# Varying a minibinder against an AMP-binding enzyme domain

The target is an AMP-binding enzyme C-terminal domain-containing protein.

Target sequence: MSGRLLEGADAITPSRCRDQVVLLEGGYAKVVGRLKEMIIRGGENIFPKEIEDMLQTHPDILEAQVFGVDDARLGEELCCCLRLTDGSTLTPEGIRAYSKGKIAHYKIPRHIHFVTEFPKTASGKIQKYKLKEQMNKKLEETKK

Starting binder: GPEMKKEIIKAIAIKMVDFVIKFLEENPGLSPEFLKIARRYRKFFKENAYTLQEAEDGLDDLLDFIEDVKDEVREKRNQ

In silico complex, binder last:
């Protein structure tokens, strides 16, 4: 790994921007959601947090990660990866049935997968972009 | 005033995003998702169709995204 790569990354965050972040610490906690996580499904902007919060109300669901996967018709389609309690018998159909009436129909995930762990940084931050890449690869392989 | 602060945030954000895009194009070993995301931020700030609060939230969100890019760079250094 070259030092040039690391130098470039460090130059992304100038000190002036850091000072502005401090000035904004006054509680700008927005409900809108993050653009980096935004899903564009058939021209509709969908923010995962709303869907994740609904799913995590289910007693068997320990953790939900919702993201967009590539879709030929829609651009992106909704996918969720769920970590369940041990011994859970919850199925994708059970998830869809649970979601009905709790969130708009078009926000119910099309692709539902169960996982035991999520990709994380050393500090424990979930790396949703890696999960999206993993699922895109898996879905492309199943089309063959 | 609010319009001046909004214009300052836009100028800063566009400079940051343009630098990030150039960096990502020069480092194709990084996740291709990052370019897609960076272009979303660029579009958001260029369209100028937001309030001051949304500009402030958008800048904070962009900074968090930049940390994701920095995290991946650090990970590849350690491979």
């Amino acid at each position: 790994m070259s030092g040039r790569l690391l130098e470039g990354a460090d130059a992304i965050t100038p000190s002036r921007c850091r000072d502005q972040v401090v000035l904004l610490e006054g509680g700008y906690a927005k409900v809108v959601g993050r653009l980096k996580e935004m899903i564009i499904r058939g021209g509709e902007n969908i923010f995962p947090k709303e869907i994740e919060d609904m799913l995590q109300t289910h007693p068997d669901i320990l953790e939900a990660q919702v993201f967009g996967v590539d879709d030929a018709r829609l651009g992106e389609e909704l996918c969720c990866c769920l970590r369940l309690t041990d011994g859970s018998t919850l199925t994708p159909e059970g998830i869809r049935a649970y979601s009905k009436g709790k969130i708009a129909h078009y926000k119910i995930p099309r692709h539902i997968h169960f996982v035991t762990e999520f990709p994380k940084t050393a500090s424990g931050k979930i790396q949703k972009y890696k999960l999206k890449e993993q699922m895109n690869k898996k879905l492309e392989e199943t089309k063959k | 005033g609010p319009e001046m602060k909004k214009e300052i945030i836009k100028a800063i954000a566009i400079k940051m995003v343009d630098f990030v895009i150039k960096f990502l194009e020069e480092n194709p070993g990084l996740s291709p998702e990052f370019l897609k995301i960076a272009r979303r931020y660029r579009k958001f700030f260029k369209e100028n169709a937001y309030t001051l609060q949304e500009a402030e939230d958008g800048l904070d969100d962009l900074l968090d995204f930049i940390e994701d890019v920095k995290d991946e760079v650090r990970e590849k250094r350690n491979q």

Every structure and outcome here is a computed prediction, and nothing has been measured.

## The face of binder helix 2

The first candidate is I37->T, where the binder's isoleucine rests against target K36. The predicted outcome for binding is a decline. The model finds no reliable placement for the variant. Threonine is smaller and more polar, so it may cover the lysine's hydrocarbon stem less well.

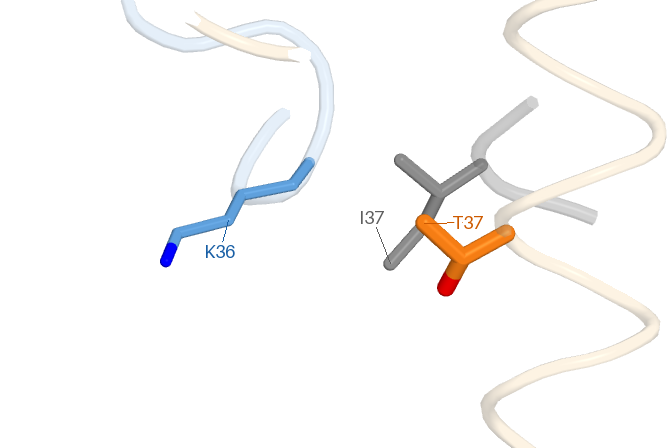
I37->T beside target K36, with the old side chain in gray, the new one in orange and target residues in blue. Here and below, any dashes link polar atoms that lie close in one sampled model; only those that persist from model to model count as bonds in the text.

Binder F34 lies against target Y129. For F34->I, predicted binding is lower, and the arrangement of the complex is uncertain. Isoleucine is still hydrophobic, but its branched shape probably cannot replace a broad ring against the tyrosine.

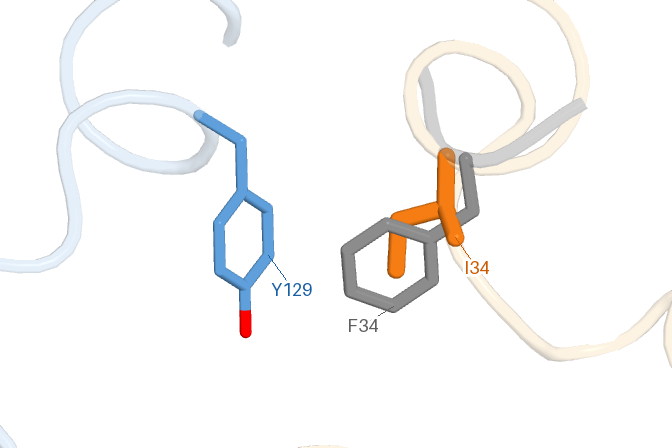
F34->I overlaid on the earlier pose, near target Y129.

E33->Q alters a glutamate that touches target K132 and E133 and forms a salt bridge with the lysine. The variant is modelled to associate less readily than the best design so far, without a dependable pose. Glutamine has nearly the same shape, which points to the missing charge as the cause.

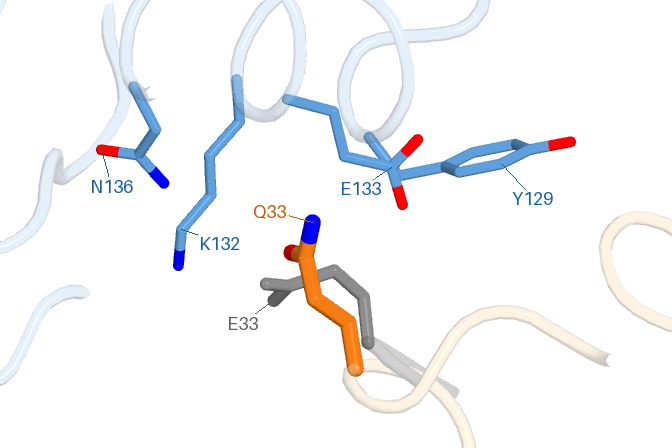
E33->Q with target Y129, K132, E133 and N136.

## Along binder helix 3

D68->F replaces an aspartate that pairs with target K36 and K125. Computed affinity goes down, and the binder's position is unresolved. A phenyl ring cannot balance the lysines' charge, and its bulk may be hard to fit between them.

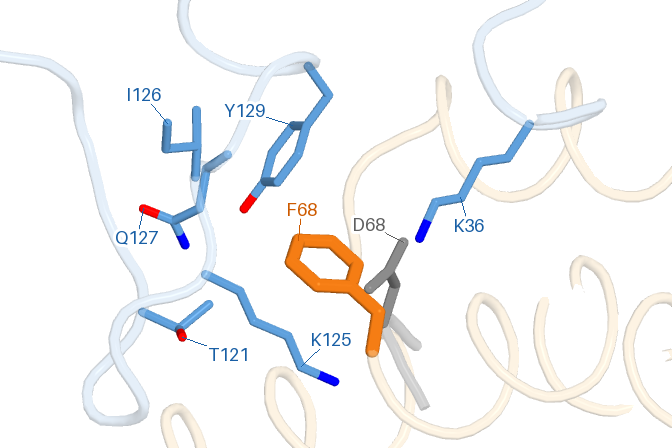
D68->F among target K36, K125, Q127 and Y129.

Binder V73 touches target L6. With V73->N in place, the binder is predicted to underperform the best design so far. No trustworthy pose emerges. A polar amide is a poor partner for leucine, and asparagine may also weaken the helix.

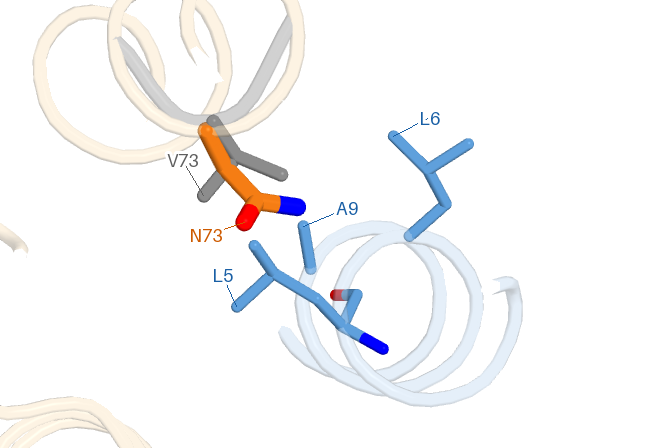
V73->N overlaid on the earlier pose, near target L5, L6 and A9.

D60->E lengthens a side chain that only grazes target R34. For predicted binding, the substitution is neutral. The binder repositions, the glutamate brushes target T13 and R16, and binder R40 gains contact with target M38. Such glancing contacts seem to count for little, and D60 stays.

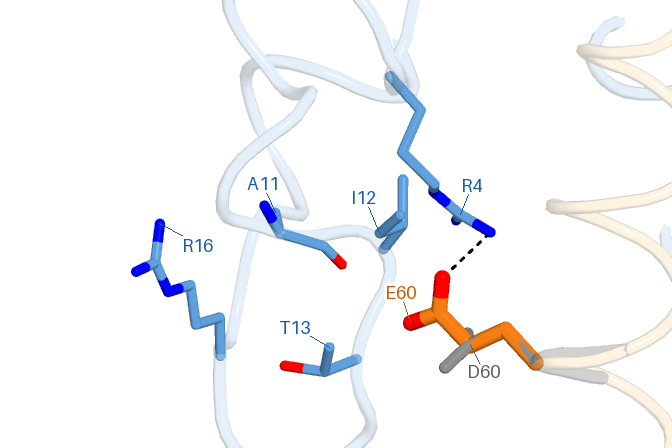
D60->E near target I12, T13 and R16, with the old binder overlaid on the new pose.

Next comes Q53->M, at a glutamine that leans on target Y28. The model predicts essentially no change in binding. Methionine leans on the same ring, suggesting that either flexible chain can serve here. The substitution is not kept.

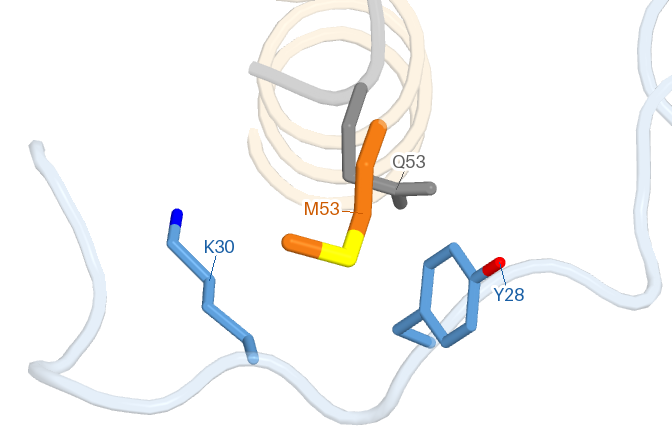
Q53->M beside target Y28 and K30.

## Binder helices 2 and 3 and the loop before them

F34->A returns to the binder ring that meets target Y129. Predicted binding is much lower, and the model cannot settle on a complex. Alanine removes almost the whole contact surface. Together with the milder loss for isoleucine, this suggests that both size and shape matter.

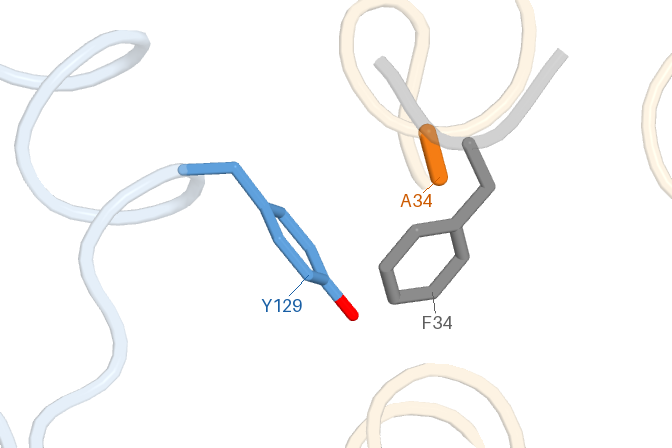
F34->A next to target Y129.

I66->M changes a helix 3 residue with no consistent target contact. The variant is expected to associate about as readily as the best design so far. Although the pose moves, methionine finds no lasting partner either, which may explain the indifference. I66 remains.

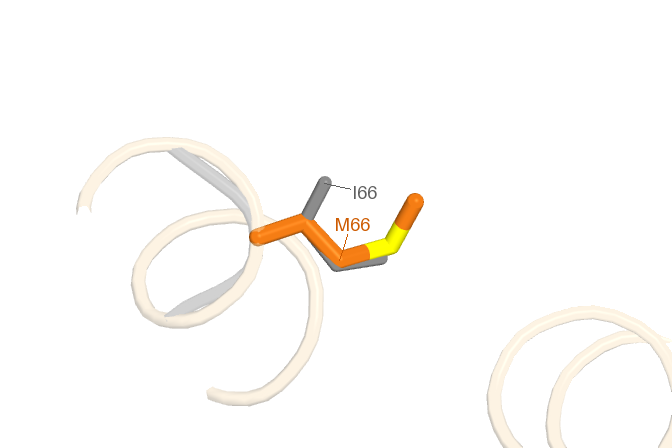
I66->M with the old binder overlaid on the new pose and no target residue near enough to draw.

In the loop, S31->A removes the hydroxyl of a serine that touches target Y129 and hydrogen bonds to target E133. Computed affinity falls, and the docking becomes uncertain. That hydrogen bond, which alanine's side chain cannot make, probably helps anchor the loop.

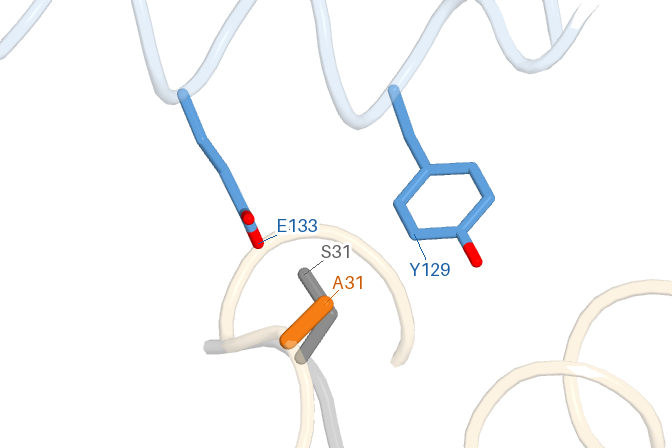
S31->A near target Y129 and E133.

## Around target residues 35 to 40

Binder R40 hydrogen bonds to the backbone of target M38, lies against target I40 and forms a salt bridge with target E76, though it is also near the positive target K132. With R40->L, the binder is predicted to fall behind the best design so far. Its placement is unreliable. Leucine could offer packing, but it lacks the charged, hydrogen-bonding tip that this site seems to need.

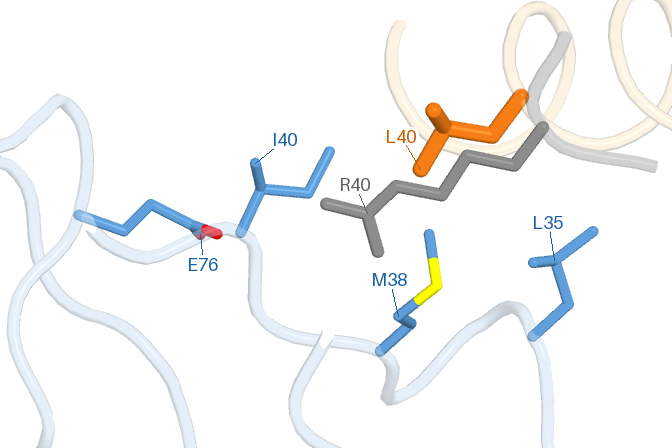
R40->L among target L35, M38, I40 and E76.

Y41->M replaces a tyrosine that covers target L35 and K36 and hydrogen bonds to that lysine's backbone. For predicted binding, the substitution is strongly beneficial, and this candidate becomes the best design so far.

Methionine keeps the packing and gives up the hydrogen bond, while the binder settles into a new position. Binder E33 now hydrogen bonds to target N136, binder K36 forms a salt bridge with target D70, and binder R40 touches target M38. A slimmer, more flexible side chain plausibly lets the whole helix seat better, so a local loss is repaid elsewhere.

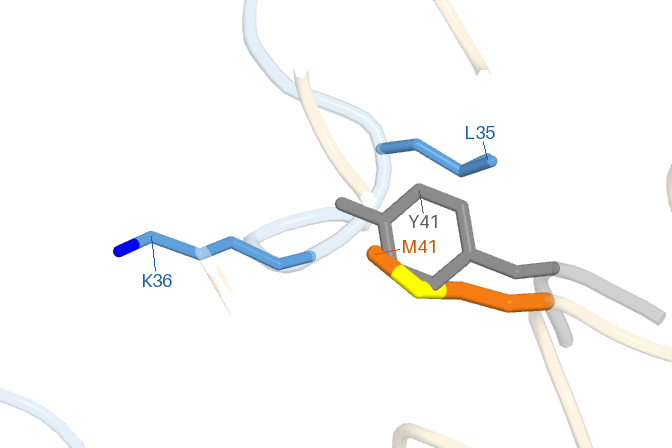
Y41->M against target L35 and K36.

## The target's polar and charged patches

On the design carrying M41, E72->L changes a glutamate that both touches and hydrogen bonds to target Y129. The predicted outcome is a steep decline in binding.

Leucine still touches the ring, but the hydrogen bond is gone and the pose shifts. Binder S31 loses its packing against Y129, and binder E54 loses a salt bridge to target K30. Like charges also draw together, with binder E33 near target D70 and binder K36 near target K132. The glutamate may therefore hold the wider interface in register.

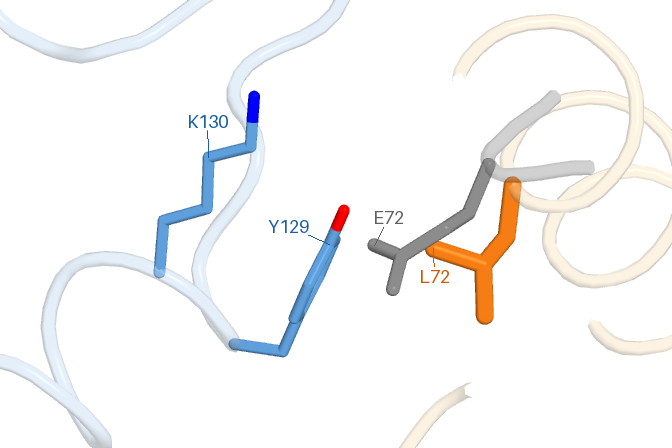
E72->L beside target Y129 and K130.

D68->Y revisits the aspartate paired with target K36 and K125. Predicted binding is far lower, with no credible pose. Tyrosine's hydroxyl apparently cannot stand in for a charge. As with phenylalanine, lost attraction and added bulk could both contribute.

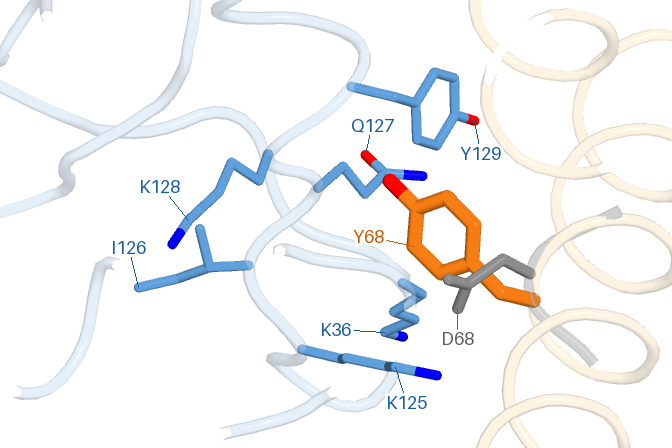
D68->Y overlaid on the earlier pose, among target K36, K125, Q127 and Y129.

R40->K shortens the arginine that engages target M38, I40 and E76. This variant is modelled to associate more readily than the best design so far, and K40 is carried forward with M41.

Unlike leucine, lysine preserves the hydrogen bond to M38's backbone and the salt bridge to E76. It still touches I40, but no longer packs against M38 and sits near the like charge of target K132. Meanwhile, binder F45 gains contact with target L35. The smaller tip may allow that closer fit, though the contacts do not fully explain the gain.

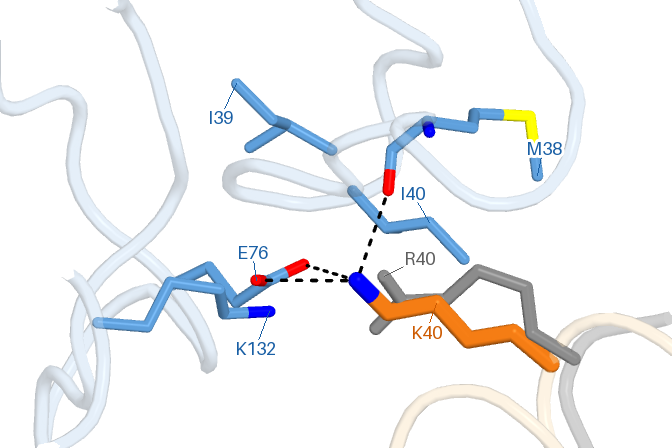
R40->K with target M38, I40, E76 and K132.

D61->S replaces an aspartate that touches target R34 and L35, forms a salt bridge with R34 and hydrogen bonds to L35's backbone. Computed affinity rises, and S61 joins M41 and K40 in the best design so far.

Serine gives up the salt bridge but hydrogen bonds to the backbone of both target L35 and K36, still touching L35. Binder D60 also gains a backbone hydrogen bond with R34. A small hydroxyl probably fits this stretch of main chain better than a carboxylate does.

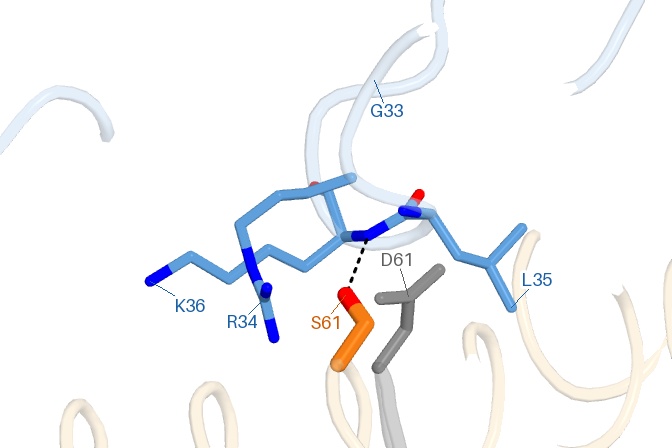
D61->S beside target R34, L35 and K36.

Binder E75 hydrogen bonds to target Q127 and forms a salt bridge with target K130. With E75->R in place, the binder is predicted to underperform the best design so far by a wide margin. Both interactions vanish, and the arginine sits near the positive K130. Attraction has likely turned into repulsion, so E75 stays.

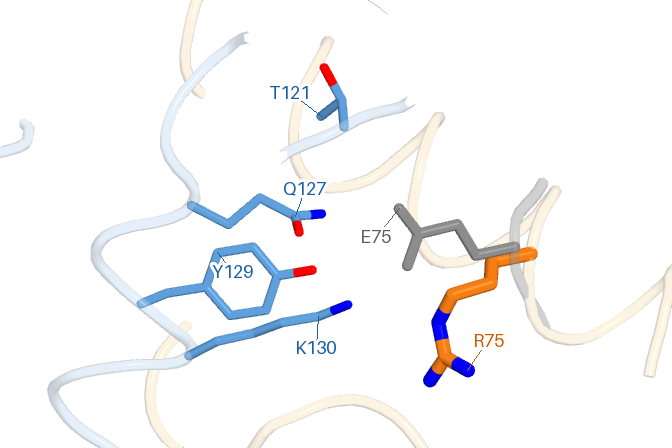
E75->R near target Q127, Y129 and K130.

## The assembled interface

The best design overall is R40->K/Y41->M/D61->S. It is predicted to bind far better than the starting design, with a confidently modelled interface.

Final binder: GPEMKKEIIKAIAIKMVDFVIKFLEENPGLSPEFLKIARKMRKFFKENAYTLQEAEDGLDSLLDFIEDVKDEVREKRNQ

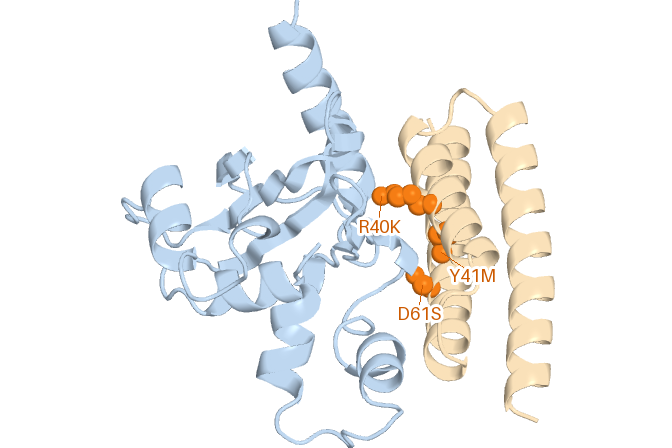
The final complex, with the target in pale blue, the binder in pale orange and the side chains of R40->K/Y41->M/D61->S as orange spheres.

Around target L35 and K36, the predictions favor hydrophobic cover from binder I37, M41, F44, F45 and F65, although the last three were never varied. Flexible methionine suits position 41 better than tyrosine, and a small hydroxyl at 61 suits the target's backbone. Position 40 favors a positive side chain reaching target E76, with lysine ahead of arginine.

At target Y129, the predictions favor an aromatic ring at binder position 34 and a hydrogen-bonding glutamate at 72, with serine at 31 holding the neighboring target E133. Acidic side chains are preferred at 68, facing target K36 and K125, at 75, facing K130, and at 33, beside K132 and N136.

The changes to avoid are neutralizing or reversing those acids, shrinking F34, removing the charge at 40, and making 37 or 73 polar, though V73 no longer contacts the target in the final model. The substitutions tried at 53, 60 and 66 make little predicted difference.